# Side-chain replacements in a nanobody designed against a DJ-1/PfpI family protein

The starting design was a 118-residue nanobody (VHH) modelled against a DJ-1/PfpI family protein from Campylobacterales, or possibly one domain of it. All structures and outcomes described here were computational predictions, untested by experiment. Residues were numbered sequentially along each chain, without an antibody numbering scheme.

Target sequence: MARVCVPLAKGFEEIEAVSLIDVMRRGGIDVVVAGVNEELVTGANGITLKADTDIKYVIADDLDMIVLPGGWDGTYALAENPTVQQLLKEMQAKEKIVGAICAAP

Starting nanobody sequence: EVQLVESGGGLVQPGGSLRLSCTASGMSAIMYVMGWYRQAPGNQRELAATILNGDITNYADSVKGRFTISRDKNTVYLQMNSLKPEDTAVYYCHLDSLGRGFSVSEYWGQGTQVTVSS

Predicted structure:
Amino acid sequence: MARVCVPLAKGFEEIEAVSLIDVMRRGGIDVVVAGVNEELVTGANGITLKADTDIKYVIADDLDMIVLPGGWDGTYALAENPTVQQLLKEMQAKEKIVGAICAAP
Amino acid sequence: EVQLVESGGGLVQPGGSLRLSCTASGMSAIMYVMGWYRQAPGNQRELAATILNGDITNYADSVKGRFTISRDKNTVYLQMNSLKPEDTAVYYCHLDSLGRGFSVSEYWGQGTQVTVSS
């Protein structure tokens, strides 16, 4: 089973995150929604999602891909977290897929 | 409009091989998962193999090691080797797509029969 991590931090774009997760899960992909230091993650527009796990428990070896939802705000919030940064470095070092979704031109 | 055109089904003996293809026309998506689901008589439709953007493959346990999914542009291929009678089913091409406006759309092909019989 392919496994993809979608990290969420406070202020994430709800439409972007939910649509991304939904499409992958409809396709049979094992999507792990990882909160950044929060089990309940509130987005930019006040919608709160319950994460599957915390980012600190996510191991690069278990993943095929990590996909960052949201544009500037979502990416900026994730970039501030040292655990997310370390996971991204490990994914790149292991030549695994790192993706980002941006809604804005 | 997105259309899925399948081909490659047929009748084959156990241990034989078939290659399915599915071409998606009219697709404009920033992310998509494409592949095949199958449905044997009396059973629910089940995932056989999918591919995310041509990169990440996913297989049902029952076909792992025997089926290989791949993509060339807007066409996805399923190489089915070491076929067993249990693989007999209608195989449906399937597409889940995420558009630029973050709309989620689902499309199915017409289905192609695969029959594995001695």
């Amino acid at each position: 089973m392919a496994r993809v991590c979608v990290p969420l931090a406070k202020g994430f774009e709800e439409i972007e995150a939910v649509s991304l997760i939904d499409v992958m899960r409809r396709g049979g992909i094992d999507v792990v929604v990882a909160g950044v230091n929060e089990e309940l993650v509130t987005g930019a527009n006040g919608i709160t999602l319950k994460a599957d796990t915390d980012i600190k428990y996510v191991i690069a070896d278990d993943l095929d891909m990590i996909v960052l939802p949201g544009g500037w705000d979502g990416t900026y919030a994730l970039a501030e977290n040292p655990t997310v940064q370390q996971l991204l470095k490990e994914m790149q070092a292991k030549e695994k897929i790192v993706g980002a979704i941006c809604a804005a031109p | 409009e997105v259309q899925l055109v399948e081909s490659g089904g047929g009748l084959v003996q156990p241990g034989g091989s078939l290659r399915l293809s599915c071409t998606a026309s009219g697709m404009s998506a920033i992310m998509y998962v494409m592949g095949w689901y199958r449905q044997a008589p009396g059973n629910q439709r089940e995932l056989a193999a999918t591919i995310l953007n041509g990169d990440i493959t996913n297989y049902a346990d029952s076909v792992k090691g025997r089926f290989t999914i791949s993509r060339d542009k807007n066409t996805v291929y399923l190489q089915m080797n070491s076929l067993k009678p249990e693989d007999t089913a209608v195989y449906y091409c399937h597409l889940d797509s995420l558009g630029r406006g973050f709309s989620v759309s689902e499309y199915w092909g017409q289905g192609t029969q695969v029959t594995v019989s001695s």

The binder lay along a target helix spanning I15 to G27. In CDR3, F102 met target I15, E16, S19, I101 and A103 and made a backbone hydrogen bond to S19. Binder L98 and V104 covered target S19 and V23, while binder D96 lay against target R26. In CDR1, M31 touched target L20 and V33 touched target G27.

CDR2 reached beyond the helix, placing L52 against target I29 and I56 among target A2, D64, M65 and I97. Binder Y37, T50 and N58 formed hydrogen bonds to the target backbone. Each mutant was built from, and compared with, the best design up to that point, called the working design.

## G54→A + V104→I

After G54→A + V104→I, the binder was predicted to bind much more tightly. In CDR2, G54 had made no lasting contact, whereas the alanine methyl reached target M65. In CDR3, I104 kept target V23 and R26 and exchanged S19 for D22. Both replacements added a little nonpolar surface, which plausibly improved the fit, though their contributions could not be separated. This mutant became the working design.

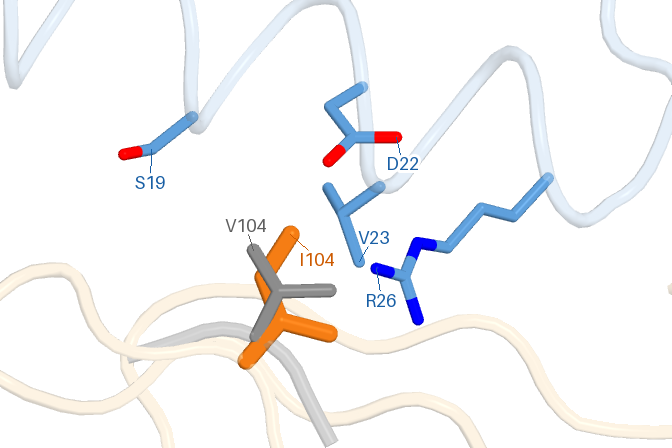
V104→I beside target S19, D22, V23 and R26, with the old side chain gray, the new one orange and the target's residues blue. Dashes in these pictures mark polar contacts in a single prediction; the text follows the consensus of the predictions, so the two can differ.

## N58→T + L98→Q

N58→T + L98→Q yielded a far looser predicted binder, which could not be placed reliably on the target. N58 had hydrogen-bonded to the backbone of target G27 and touched G28, while L98 had covered target S19 and V23. Threonine may have been too short for that bond, or glutamine too polar for the valine surface. Neither was kept.

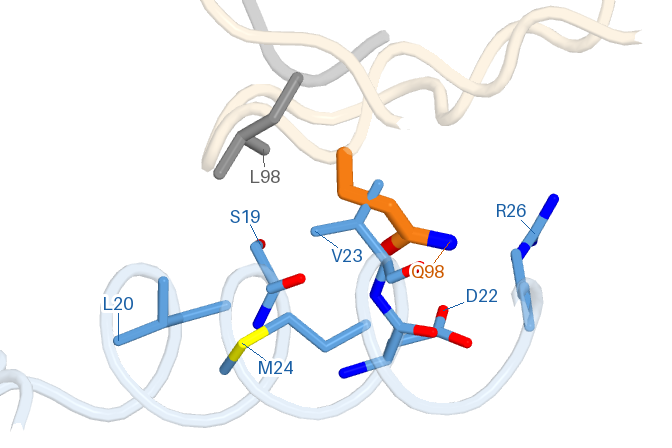
L98→Q, superposed on the earlier pose, with target S19, L20, D22, V23, M24 and R26.

## D96→L + I104→Y

With D96→L + I104→Y in the binder, computed affinity fell. L96 still touched target R26 but could not form the salt bridge that aspartate had made. Y104 retained target V23 and R26 and lost D22. The missing charge pair or the bulky ring could have been responsible, and the working design stood.

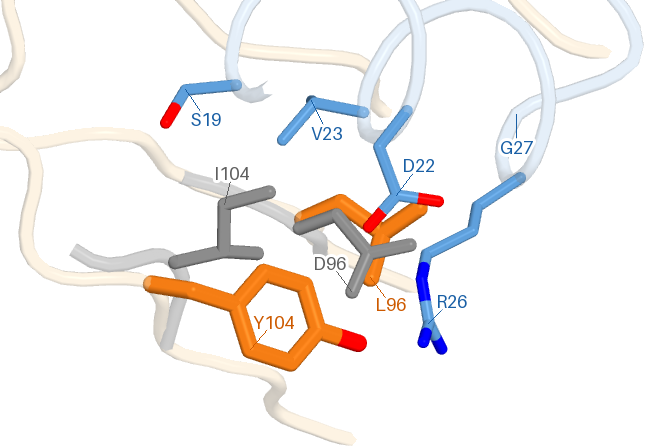
I104→Y and D96→L with target S19, D22, V23, R26 and G27.

## I56→W + F102→Q

I56→W + F102→Q appeared severely detrimental to predicted binding, leaving no dependable model of the complex. I56 had sat against target I29, D64 and M65, and F102 against target I15, E16, S19 and I101. Tryptophan may have crowded the first patch, while glutamine offered little hydrophobic surface to the second. The pair was discarded.

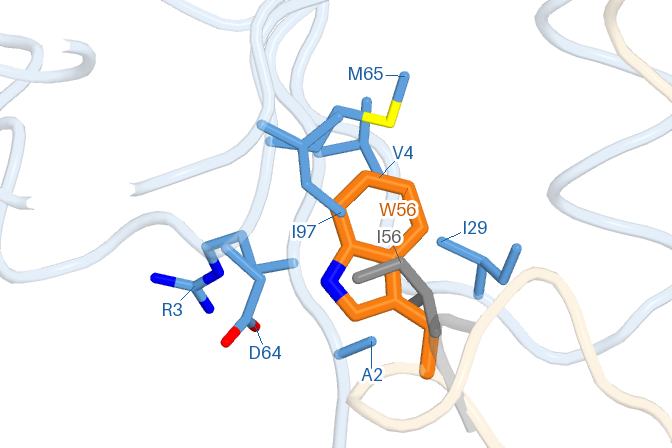
I56→W with target A2, R3, V4, I29, D64, M65 and I97.

## F102→W + I104→E

F102→W + I104→E was expected to lower affinity sharply and was not adopted. The binder's position became uncertain, so no new contacts could be read. Tryptophan may have been too large for the phenylalanine site. Glutamate, although it might have paired with target R26, also put a negative charge where isoleucine had touched the acidic D22 and nonpolar V23 of the target.

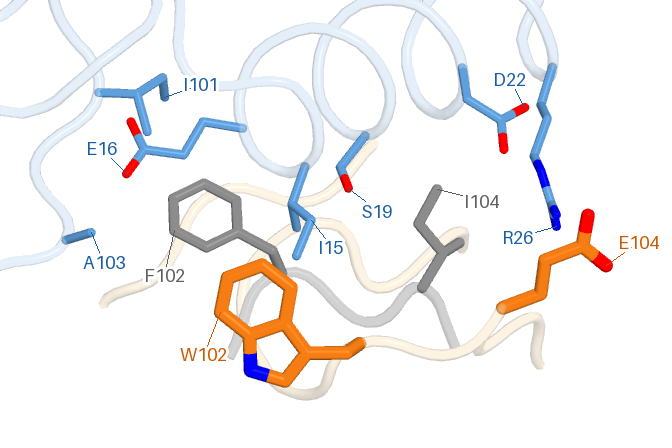
F102→W and I104→E, overlaid on the earlier pose, with target I15, E16, S19, D22, R26, I101 and A103.

## A54→P + D96→N

The predicted outcome of A54→P + D96→N was a loss of binding. P54 gave up alanine's contact with target M65, and N96 only grazed target V23 and R26, without a salt bridge. Neighbouring contacts also shifted, with binder L52 moving from target M24 to M65, suggesting that proline had reshaped CDR2. The working design was retained.

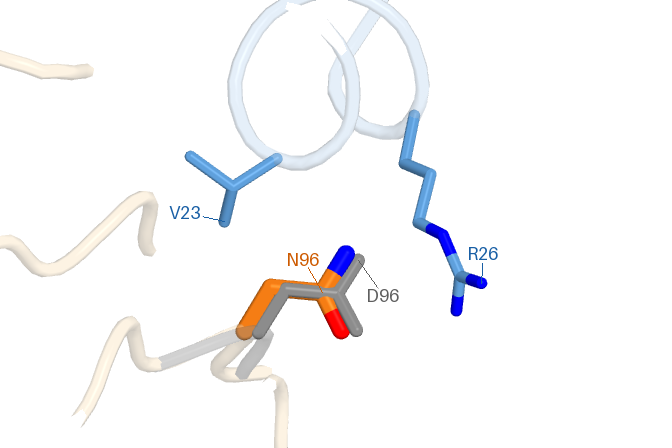
D96→N beside target V23 and R26.

## I56→S + F102→S + I104→V

After I56→S + F102→S + I104→V, modelled binding was far weaker, and no credible docking emerged. The serines removed large hydrophobic side chains from two separate patches, around target M65 and target I15, while valine trimmed the residue over target V23. The combined loss of nonpolar surface was the likely cause, and the mutant was dropped.

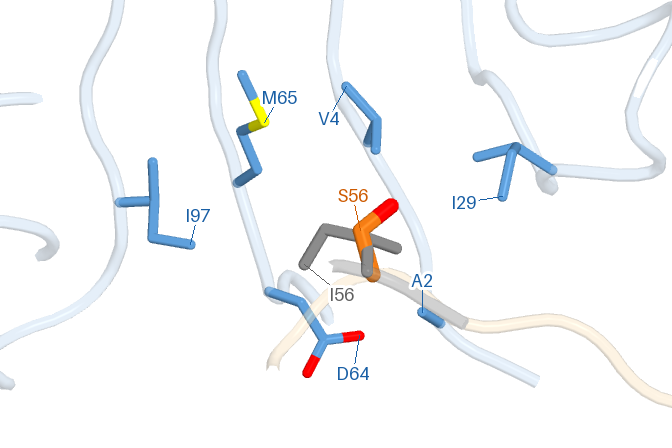
I56→S, placed on the earlier pose, with target A2, V4, I29, D64, M65 and I97.

## I30→V + S97→D + F102→I

I30→V + S97→D + F102→I gave a much looser predicted binder with no settled orientation. Binder I30 had touched target I101, and binder S97 had brushed target V23. Isoleucine at 102 stayed hydrophobic, but its branch next to the backbone may have fitted poorly. The shortened residue 30 and the new charge near target V23 were also possible causes. None was carried forward.

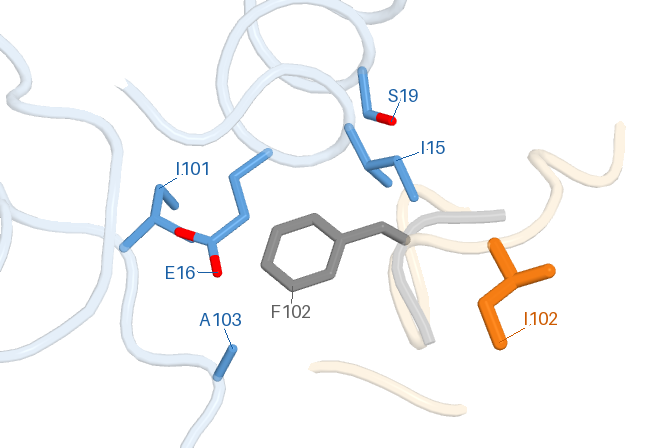
F102→I, superposed on the earlier pose, with target I15, E16, S19, I101 and A103.

## D55→G

When D55→G was introduced, predicted affinity rose. Neither residue held a contact with the target, but nearby binder T57 gained a backbone hydrogen bond to target R3. Glycine may have let CDR2 settle more favourably, or removing a charge may have helped near the acidic target D64. The mutant became the working design.

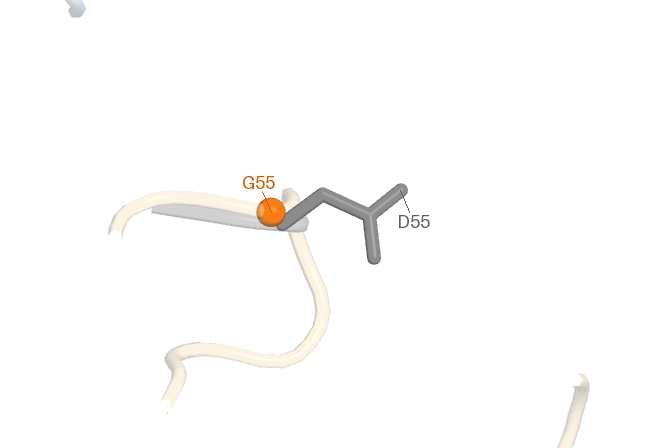
D55→G, with no target residue near enough to be drawn.

## R100→E

R100→E appeared inconsequential for predicted binding. Neither side chain engaged the target consistently, which probably explained why this CDR3 position tolerated a full charge reversal. R100 was retained.

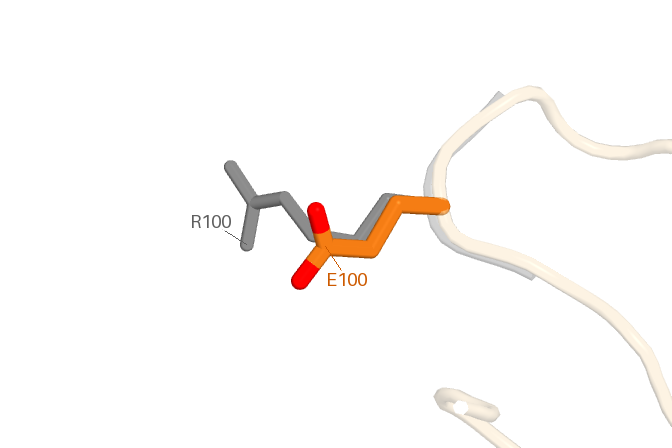
R100→E, with no target residue within drawing range.

## I56→V + D96→V + G101→D

I56→V + D96→V + G101→D was expected to raise affinity. Where I56 had by now touched only target D64 and M65, the smaller valine also reached V4 and I29, as though it seated more fully. V96 traded the salt bridge for nonpolar contact with target V23 and R26. Binder D101 stayed clear of the target, as glycine had.

The predicted gain came despite the loss of hydrogen bonds from binder T57 and N58. The salt bridge was therefore dispensable here, and its loss alone was a doubtful explanation for the earlier L96 and N96 results. All three replacements entered the working design.

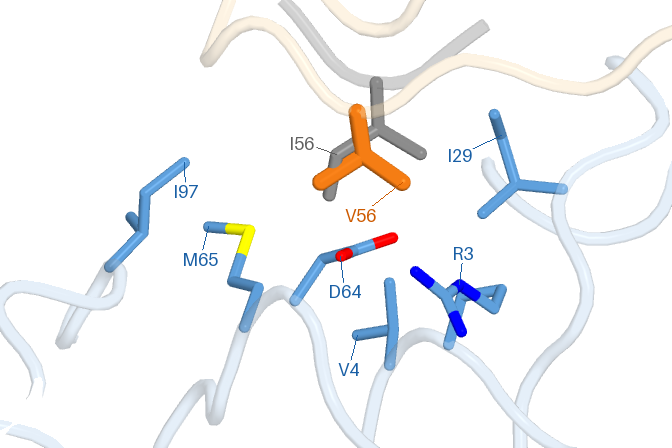
I56→V with target R3, V4, I29, D64, M65 and I97.

## V56→F + F102→K

The computed outcome of V56→F + F102→K was a large loss of binding. F56 kept valine's partners and added target A2, but binder T50, L52 and A54 each lost a contact, suggesting that the ring displaced CDR2. K102 formed a salt bridge with target E16 and still touched I15, yet lost target S19, I101 and A103. The new charge pair did not rescue the mutant, which was set aside.

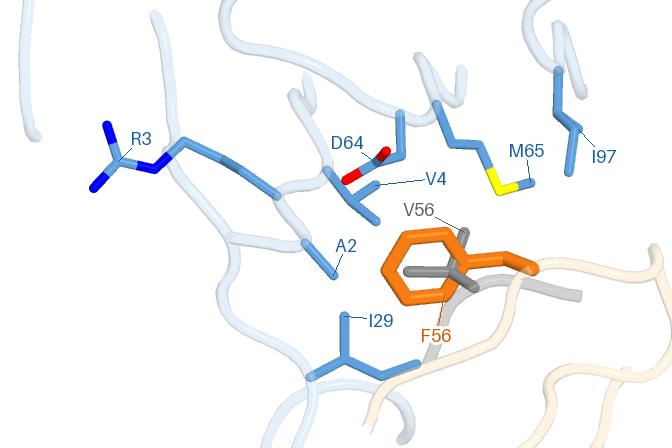
V56→F with target A2, R3, V4, I29, D64, M65 and I97.

## S97→K + L98→W

After S97→K + L98→W, the binder was predicted to bind more loosely. Binder K97, like serine, only skimmed target V23. W98 extended beyond leucine's partners, target S19 and V23, to E16, L20 and I101. Meanwhile, binder F102 lost target I15, E16 and its hydrogen bond to S19, so tryptophan seemed to gain contacts at its neighbour's expense. Neither replacement was kept.

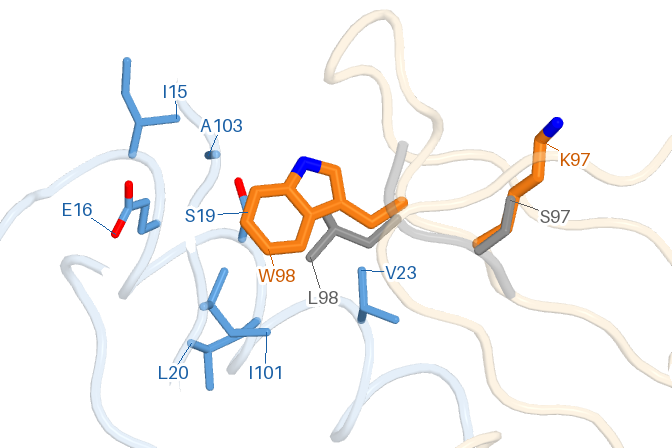
L98→W and S97→K with target I15, E16, S19, L20, V23, I101 and A103.

## I30→F + F102→V

I30→F + F102→V produced a looser predicted binder. F30 made fuller contact with target I101 than isoleucine had, but V102 retained only target I15 from phenylalanine's partners. Valine was probably too short to span the site, and the working design was unchanged.

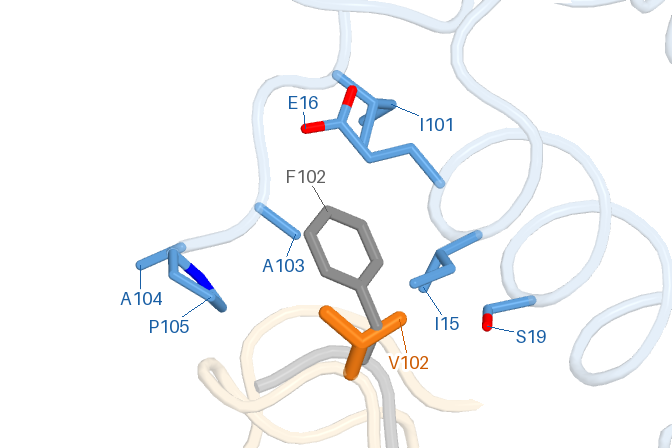
F102→V with target I15, E16, S19, I101, A103, A104 and P105.

## M31→F + V96→A + R100→S

With M31→F + V96→A + R100→S, modelled affinity held roughly steady. F31 covered target L20, V23 and M24 just as methionine had, suggesting that either hydrophobic side chain suited this surface. A96 drew back to a faint contact with target V23 and R26, and S100 remained marginal, near target A103. Small gains and losses may have cancelled, and the mutant was not adopted.

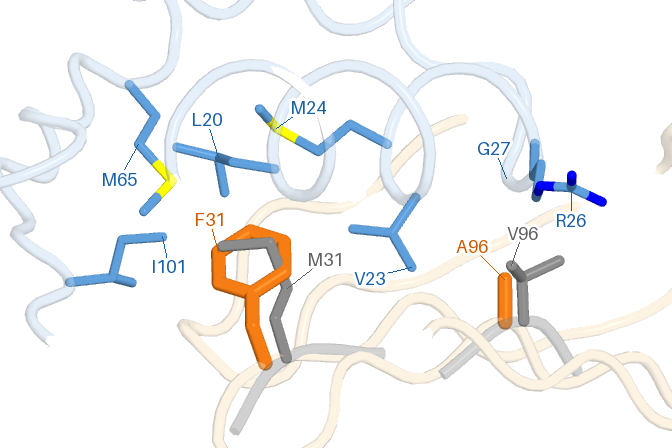
M31→F and V96→A with target L20, V23, M24, R26, G27, M65 and I101.

## F102→L

F102→L appeared to make little difference to predicted binding. Leucine kept target I15, E16 and A103, while losing I101 and the contact and hydrogen bond with S19. This single replacement indicated that neither the ring nor that bond was essential, provided a hydrophobic side chain reached far enough. F102 stayed in the working design.

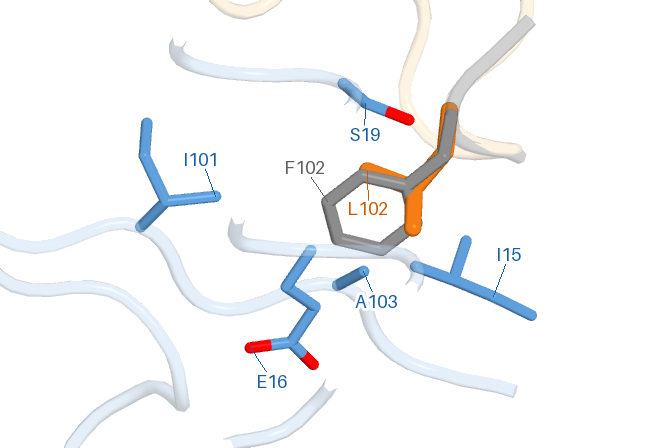
F102→L with target I15, E16, S19, I101 and A103.

## V33→G

V33→G was expected to lower affinity greatly, and the model no longer positioned the binder convincingly. Valine had rested against target G27 and I29, at the end of the helix. Glycine may have left a gap there or loosened the binder's own structure around CDR1. V33 was retained.

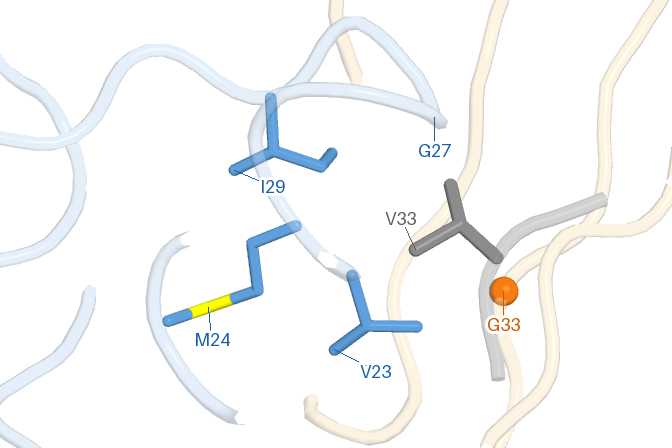
V33→G, overlaid on the earlier pose, with target V23, M24, G27 and I29.

## V56→I

The predicted outcome of V56→I was weaker binding. Isoleucine kept target D64 and M65 and reached target I97, but lost V4 and I29. One extra carbon apparently hindered seating in this patch. This reversion also suggested that valine had contributed to the earlier predicted gain from three replacements, and V56 was kept.

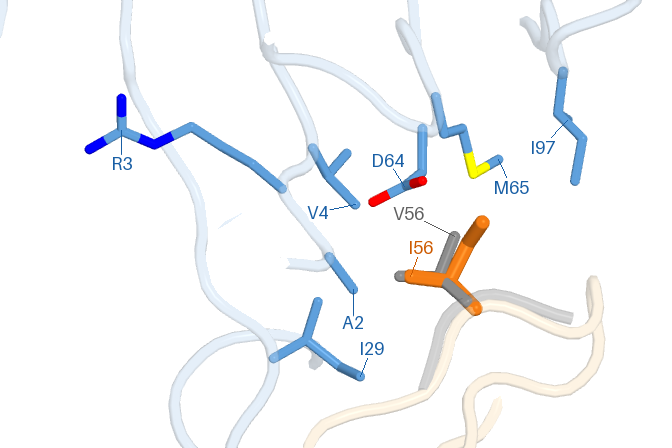
V56→I with target A2, R3, V4, I29, D64, M65 and I97.

## The final design

The best design overall carried G54→A + D55→G + I56→V + D96→V + G101→D + V104→I. It was predicted to bind far better than the starting nanobody, and its interface was modelled with confidence.

Final nanobody sequence: EVQLVESGGGLVQPGGSLRLSCTASGMSAIMYVMGWYRQAPGNQRELAATILNAGVTNYADSVKGRFTISRDKNTVYLQMNSLKPEDTAVYYCHLVSLGRDFSISEYWGQGTQVTVSS

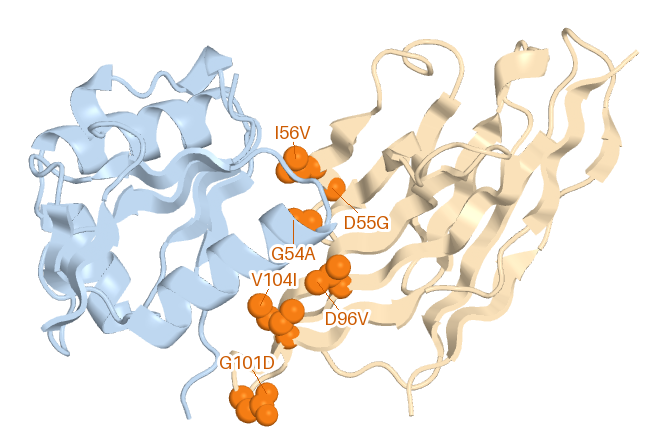
The whole final complex, with the target pale blue, the binder pale orange and side chains that differ from the start as orange spheres.

## What the predictions favoured

Along the target helix, the predictions favoured close-fitting hydrophobic side chains. Binder position 102 accepted phenylalanine or leucine against target I15, E16 and A103. Binder L98, I104 and V96 covered the face around target S19, V23 and R26, with no need for a salt bridge. Methionine or phenylalanine at binder position 31 suited target L20, V23 and M24, and V33 beside target G27 and I29 could not be reduced to glycine.

In CDR2, the preferred arrangement was compact: valine at 56 against target V4, I29, D64 and M65, alanine at 54 against target M65, and glycine at 55. Binder L52 added nonpolar contact, while T50 and N58 hydrogen-bonded to the backbone of target G27 and G28. Position 100 tolerated either charge.

The predictions argued against isoleucine at binder position 56. They also disfavoured aromatic residues at 56, 98 or 104, proline at 54, polar residues at 56, 98, 102 or 104, and valine, isoleucine or tryptophan at 102, although these were seen only in combined mutants. Added bulk was least promising where it cost neighbouring residues their contacts.